User: The target is RNA pyrophosphohydrolase from Alphaproteobacteria.

Target sequence: MKRTIDLPAGYRPNVGIMLIAPDRRVWVGQRTDRDPDAEQAGWQMPQGGIDDGETPMQAARRELEEEVGTGKAEILRESGQWLAYDLPPALAKSLWKGRFRGQAQKWVAMRFTGHDSDIDIATQHPEFRAWRWAPASELADLIVPFKRDVYRAVLAEFADLVG

Starting minibinder: MKYNLVKRIKKILDRGDDNAEDLFVFLQDMMKVIKESGDDDEEVKKEARKVIKILAKHLGGEEKAKEIFEEIFPDSGDKEVFKFLFEEQ

This is the structural model for those sequences.
Amino acid sequence: MKRTIDLPAGYRPNVGIMLIAPDRRVWVGQRTDRDPDAEQAGWQMPQGGIDDGETPMQAARRELEEEVGTGKAEILRESGQWLAYDLPPALAKSLWKGRFRGQAQKWVAMRFTGHDSDIDIATQHPEFRAWRWAPASELADLIVPFKRDVYRAVLAEFADLVG
Amino acid sequence: MKYNLVKRIKKILDRGDDNAEDLFVFLQDMMKVIKESGDDDEEVKKEARKVIKILAKHLGGEEKAKEIFEEIFPDSGDKEVFKFLFEEQ
């Protein structure tokens, strides 16, 4: 049984989460492994690999709990298409042992249904050191350049959900 | 934050297979830090060498780390940095 229908061949399945506040701003976290004062200060929406046997929605719920520390969110929409990007071939070969040349992401838009105090990024394996609600218009400028087209596509697909 | 290169690479590698993208971004950032530091910033250079050793051990050899660096940084303008990072003294 295939949980990742239409996944492009040779890509590692991954999910991204657009977590949307009642005022239509979007959750971003600042990665623990990035210099907070650098030009690319590490702000991003949550993301993670899809485990064997998971659907993208299941993976999104798991990743939300693991990275943002709360499950208080209602799923609004799963993106229609996989958004694929390659990594440098030698790096991908070494780290993925030739299994994948890059990642393909499905995105899941969610409405946050909790309070800011429910967010707890001090999880068991923290991904982020800080978080904030950001206007959707800032997201393409925040992300590392090689993912900018992915973020633009996500913003376009979920444009009716964000402010 | 020059002192944090070793801590950063270890954190990235502890994330397992999910971290190939993170490593790519980190290597670009590290090279930028090295190039923006002066020749007199030996602590940044010493930390960068430790990162190379950690990465090489993780990948199963220094030649694999070299291959990745040459791919990500194909311009030869950084030859002195590559020579320093991968040479035993």

Advisor: All structures and outcomes here are computed predictions, untested by experiment.

User: What does R15E/A20L do to the starting binder?

Advisor: It is predicted to diminish binding sharply. Binder L20 reaches more of the target's hydrophobic patch, adding L87, L91 and A92 to L95 and W96. But E15 loses arginine's salt bridges to target D33 and E127 and puts a negative charge beside E127. That reversal may outweigh the extra packing, though neither swap is isolated. The starting design remains the current lead.

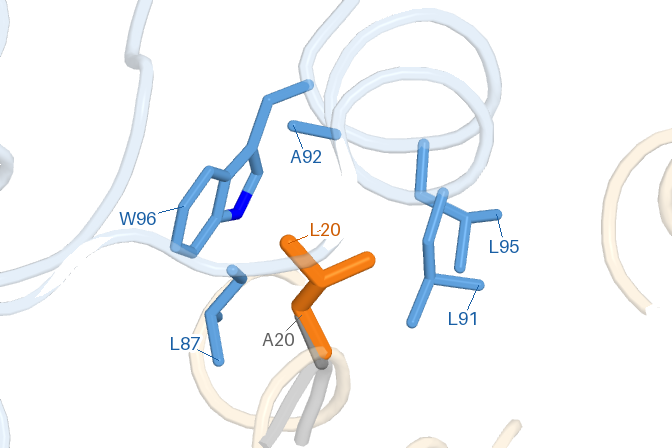
A20L is shown with the old side chain gray, the new one orange, and target L87, L91, A92, L95 and W96 blue. The close-ups each come from a single predicted structure, whose polar contacts are dashed; only those that persist from model to model count as bonds in the text.

User: What about D17L/F82I?

Advisor: The predicted effect is positive, and this mutant becomes the current lead. Binder residue 17 keeps its backbone hydrogen bond to target W96 and trades a salt bridge with R99 for packing against R12 and W96. Binder N19 also gains contact with target L95. Position 82 has no stable target contact either way, so leucine beside an aromatic ring is the likelier cause.

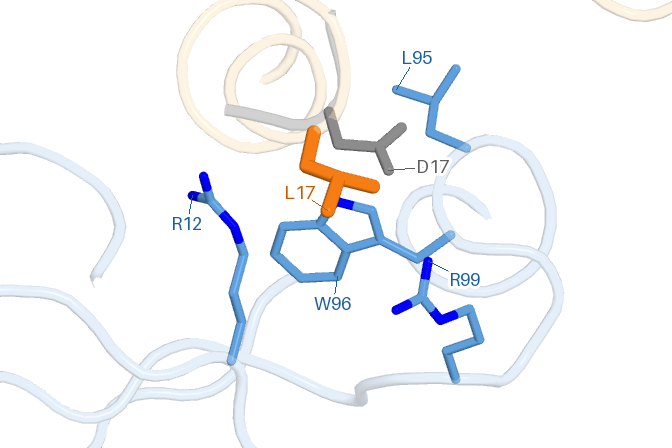
D17L is shown with target R12, L95, W96 and R99.

User: And E21D/F24V?

Advisor: This is predicted to be harmful. On binder helix 2, the shorter D21 keeps the salt bridge to target K147 and hydrogen bonds to Q47 and Y85, but loses the one to Q103. Binder F24 lies against target L87, P88, L91 and F146, whereas valine reaches only F146. Both positions may need their length.

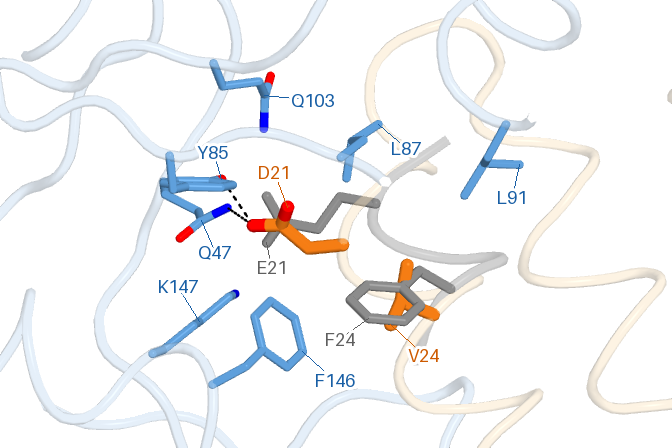
E21D/F24V is shown with target Q47, Y85, Q103, F146 and K147.

User: How does D22W/E71I fare?

Advisor: Its predicted effect is strongly negative. Binder W22 rests against target R31 but cannot replace aspartate's salt bridge to it. On binder helix 4, I71 still touches target A90, yet loses P88, P89 and the hydrogen bond to A90's backbone. Hydrophobic bulk seems a poor substitute for these polar links.

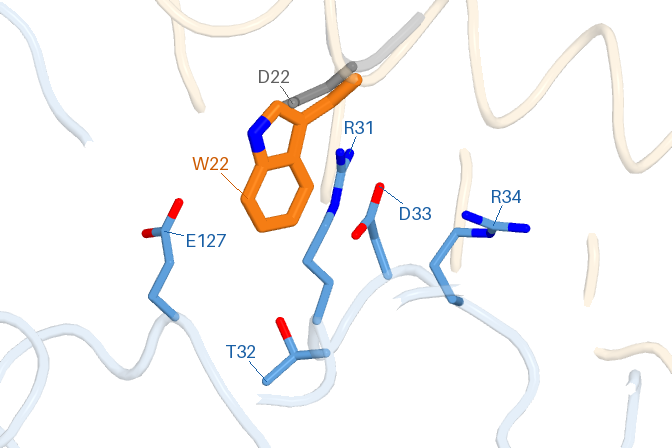
D22W is shown with target R31, D33 and R34.

User: What happens with A20K/L59A?

Advisor: It is predicted to diminish binding greatly. The binder cannot be placed reliably, so the new contacts are unknown. Binder A20 sits against target L95 and W96, where a long, charged lysine plausibly fits badly. Binder L59 only grazes the target, but trimming it might disturb the fold.

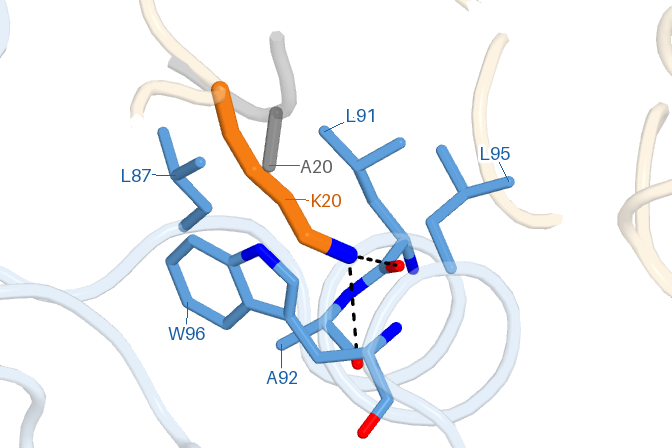
A20K is shown with target L87, L91, L95 and W96.

User: And E21Q/E71Q?

Advisor: This mutant is predicted to be very harmful. Binder Q21 loses the salt bridge to target K147, and glutamate's hydrogen-bond network gives way to a bond with Y85's backbone. Binder Q71 retains only packing against target A90. Glutamine is about glutamate's size, which suggests that the carboxylate matters at one or both positions.

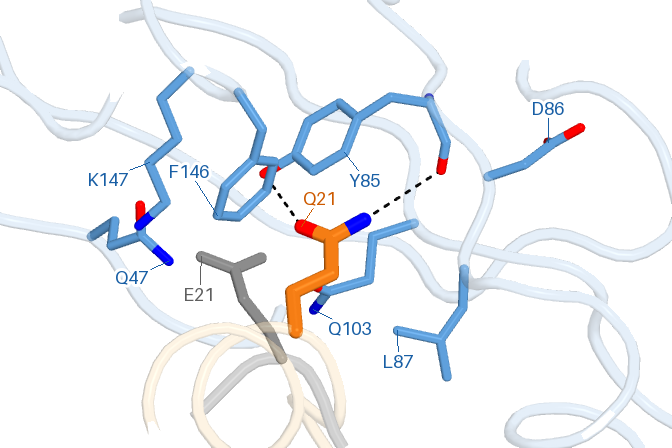
E21Q is shown with target Q47, Y85, Q103 and K147.

User: What does K11L/A20G do?

Advisor: The predicted effect is negative. Binder residue 11 exchanges a hydrogen bond to target T32 for packing against D33. Without alanine's methyl group, binder G20 hardly meets target L95 and W96, and binder L17 loses its hold on W96. Glycine may also loosen the helix.

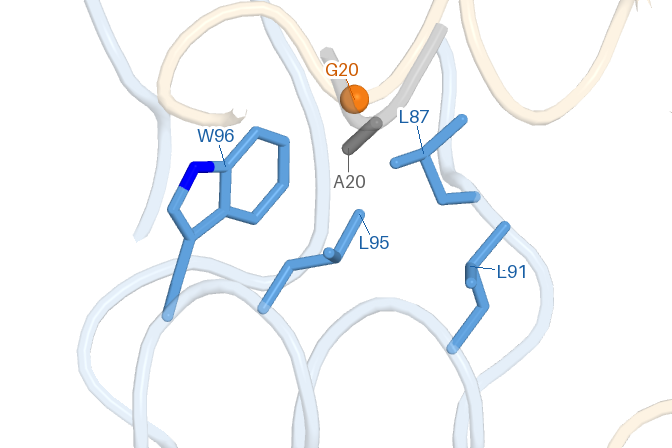
A20G is shown with target L87, L91, L95 and W96.

User: How about R8Q/E71L?

Advisor: It is predicted to diminish binding markedly. Binder R8 hydrogen-bonds to the backbone of target D33 and lies along D33 and R34, while glutamine only brushes that loop. Binder L71 touches target A90, but its side chain cannot hydrogen-bond. Each swap removes a link to the target's backbone, so either could be responsible.

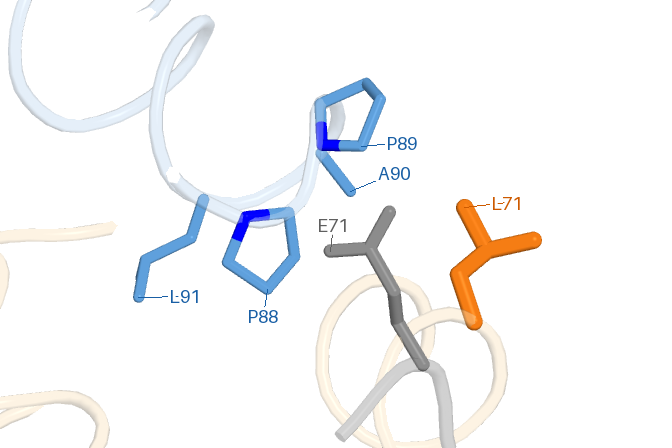
E71L is shown with target P88, P89, A90 and L91.

User: And F24W/L59Y?

Advisor: The pair is predicted to be very harmful. Binder W24 keeps phenylalanine's partners, and Y59 now settles against target S94 and L95. However, binder E21 loses packing with target Y85 and L87. The larger rings may shift helix 2, though the contacts do not clearly explain so large a drop.

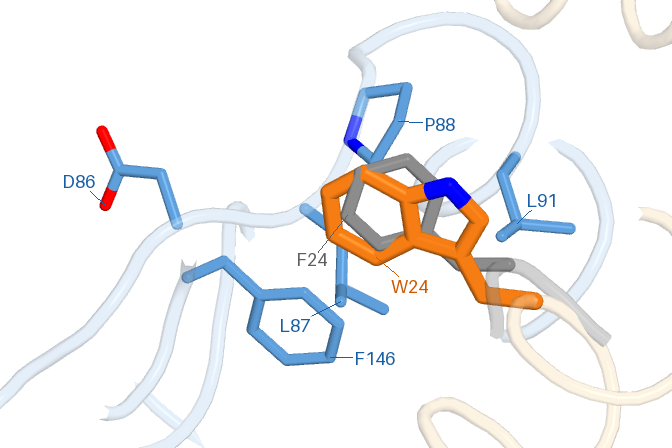
F24W is shown with target L87, P88, L91 and F146.

User: What comes of R15Y/D18W?

Advisor: A strongly negative effect is predicted. The salt bridges from binder R15 to target E127 and from binder D18 to target R12 both disappear. Tyrosine finds no lasting partner, and tryptophan meets only target G48. This charged region appears to suit complementary charges better than aromatic rings.

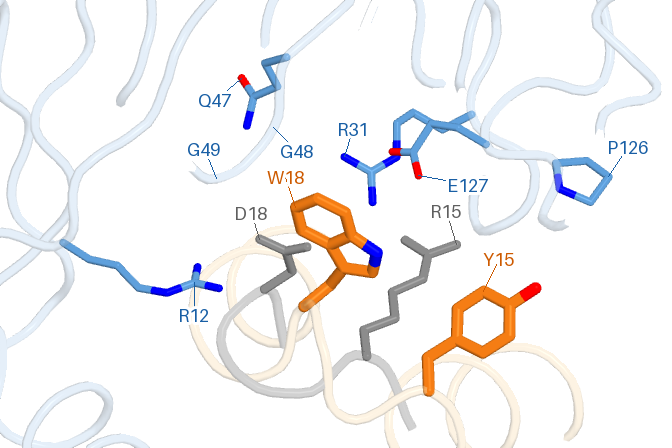
R15Y/D18W is shown with target R12, R31, G48 and E127.

User: What about R15Y/Q28D?

Advisor: It is predicted to diminish binding severely. No dependable bound arrangement emerges, so any explanation is tentative. Tyrosine cannot form binder R15's salt bridge to target E127, and D28 adds a charge where binder Q28 skims the target's hydrophobic F146.

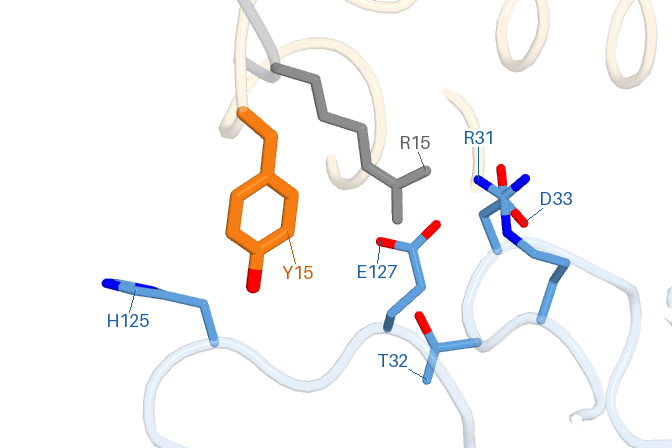
R15Y is shown with target R31, D33 and E127.

User: And M1S/N19A?

Advisor: This mutant is predicted to boost binding and becomes the current lead, retaining D17L/F82I. Binder residue 1 has no stable target contact before or after, and A19 touches target L95 less than asparagine does. Binder R15 also loses its bridge to target E127, and binder E21 its contact with target L87. These contacts do not explain the gain, though alanine's preference for helices might contribute.

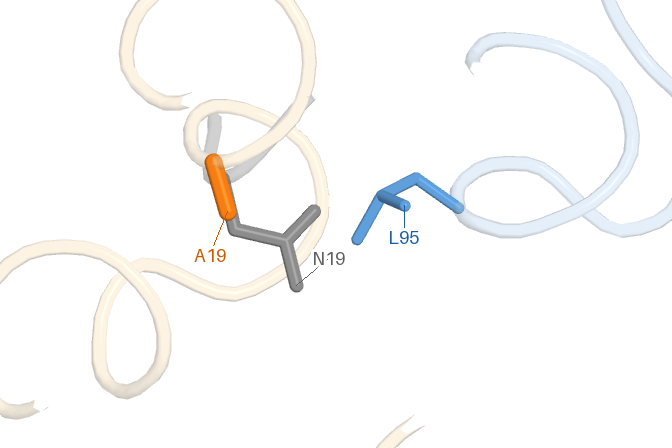
N19A is shown with target L95.

User: What does E21D/F24V do on this lead?

Advisor: Here it is predicted to be very harmful. Binder D21 keeps glutamate's polar partners, and V24 still meets target P88 and F146, but binder A20 and L23 both lose target L95. Perhaps the shorter side chains reach their partners only by shifting the helix.

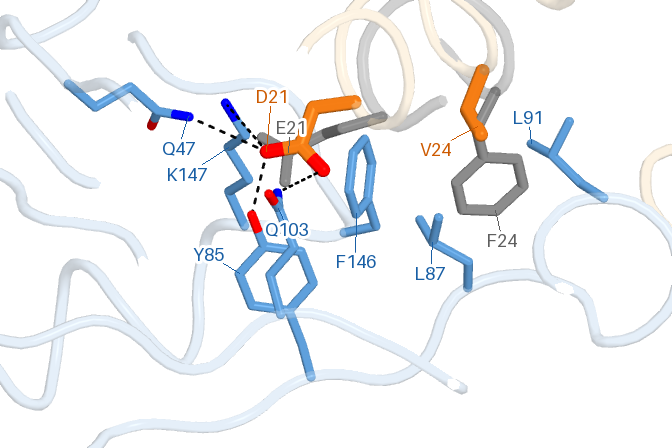
E21D/F24V is shown with target Q47, Y85, Q103, F146 and K147.

User: How does F24V/R49K fare?

Advisor: The predicted effect is negative. Binder V24 keeps target P88 but loses F146, and binder A20 and L23 again part from target L95. Position 49 makes no consistent target contact with either side chain, so losing the phenyl ring is the more probable cause.

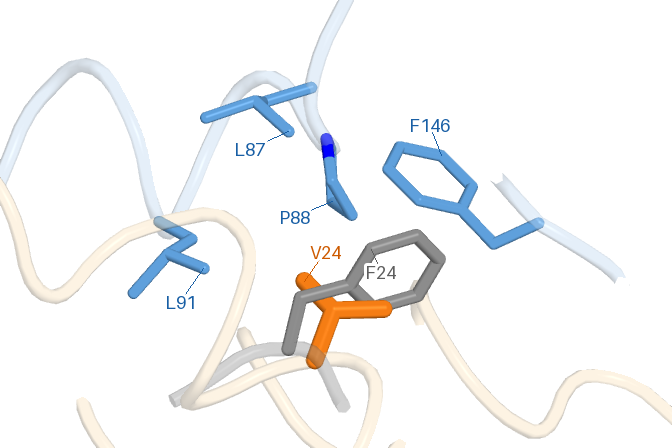
F24V is shown with target L87, P88, L91 and F146.

User: And A20G/I34L?

Advisor: It is predicted to diminish binding. Binder G20 again gives up close packing against target L95 and W96, and binder L23 loses L95 too. Binder position 34 has no stable target contact either way, which points toward glycine as the problem.

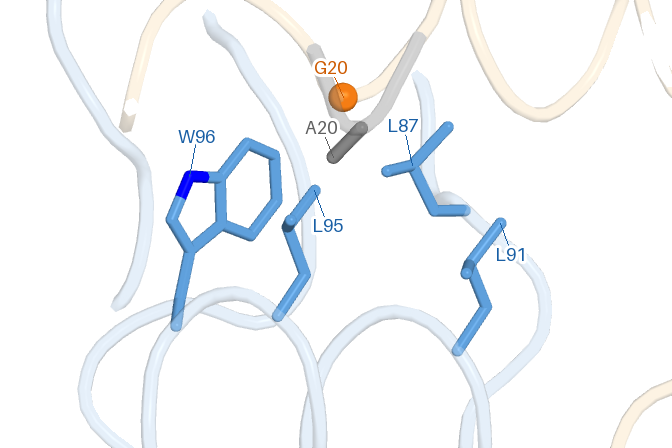
A20G is shown with target L87, L91, L95 and W96.

User: Which design is best overall?

Advisor: The current lead, M1S/D17L/N19A/F82I, is predicted to bind far better than the start.

Final sequence: SKYNLVKRIKKILDRGLDAAEDLFVFLQDMMKVIKESGDDDEEVKKEARKVIKILAKHLGGEEKAKEIFEEIFPDSGDKEVIKFLFEEQ

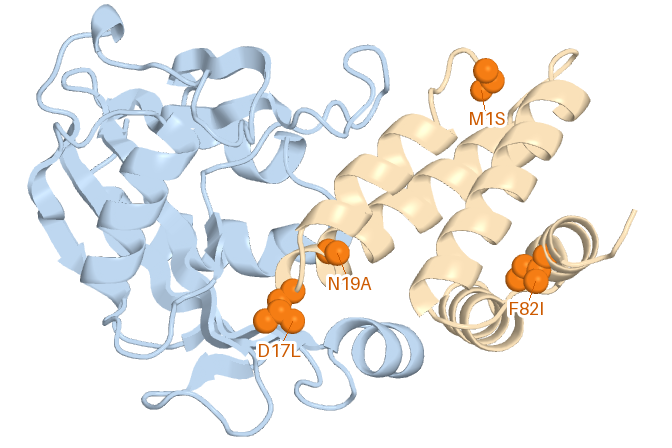
The final complex is shown with the target pale blue, the binder pale orange and the changed side chains as orange spheres.

User: What does this target want from a binder?

Advisor: The predictions favor a helix 2 that combines matched charges with closely fitted hydrophobic groups, although paired swaps leave individual roles inferred. Binder position 21 suits glutamate, reaching target Q47, Y85, Q103 and K147. Aspartates at binder 18 and 22 pair with target R12 and R31. For packing, the binder does best with leucine at 17 against target W96, alanine at 20 against L95 and W96, and phenylalanine at 24 against P88 and F146. Alanine also suits binder 19.

On the flanking helices, the predictions favor arginines at binder 8 and 15 near target D33, and glutamate at 71 bonding to the backbone of target A90. They disfavor mutants that neutralize or reverse these charges, shorten 21, or make 20 or 24 smaller or larger, even when bulk adds contacts.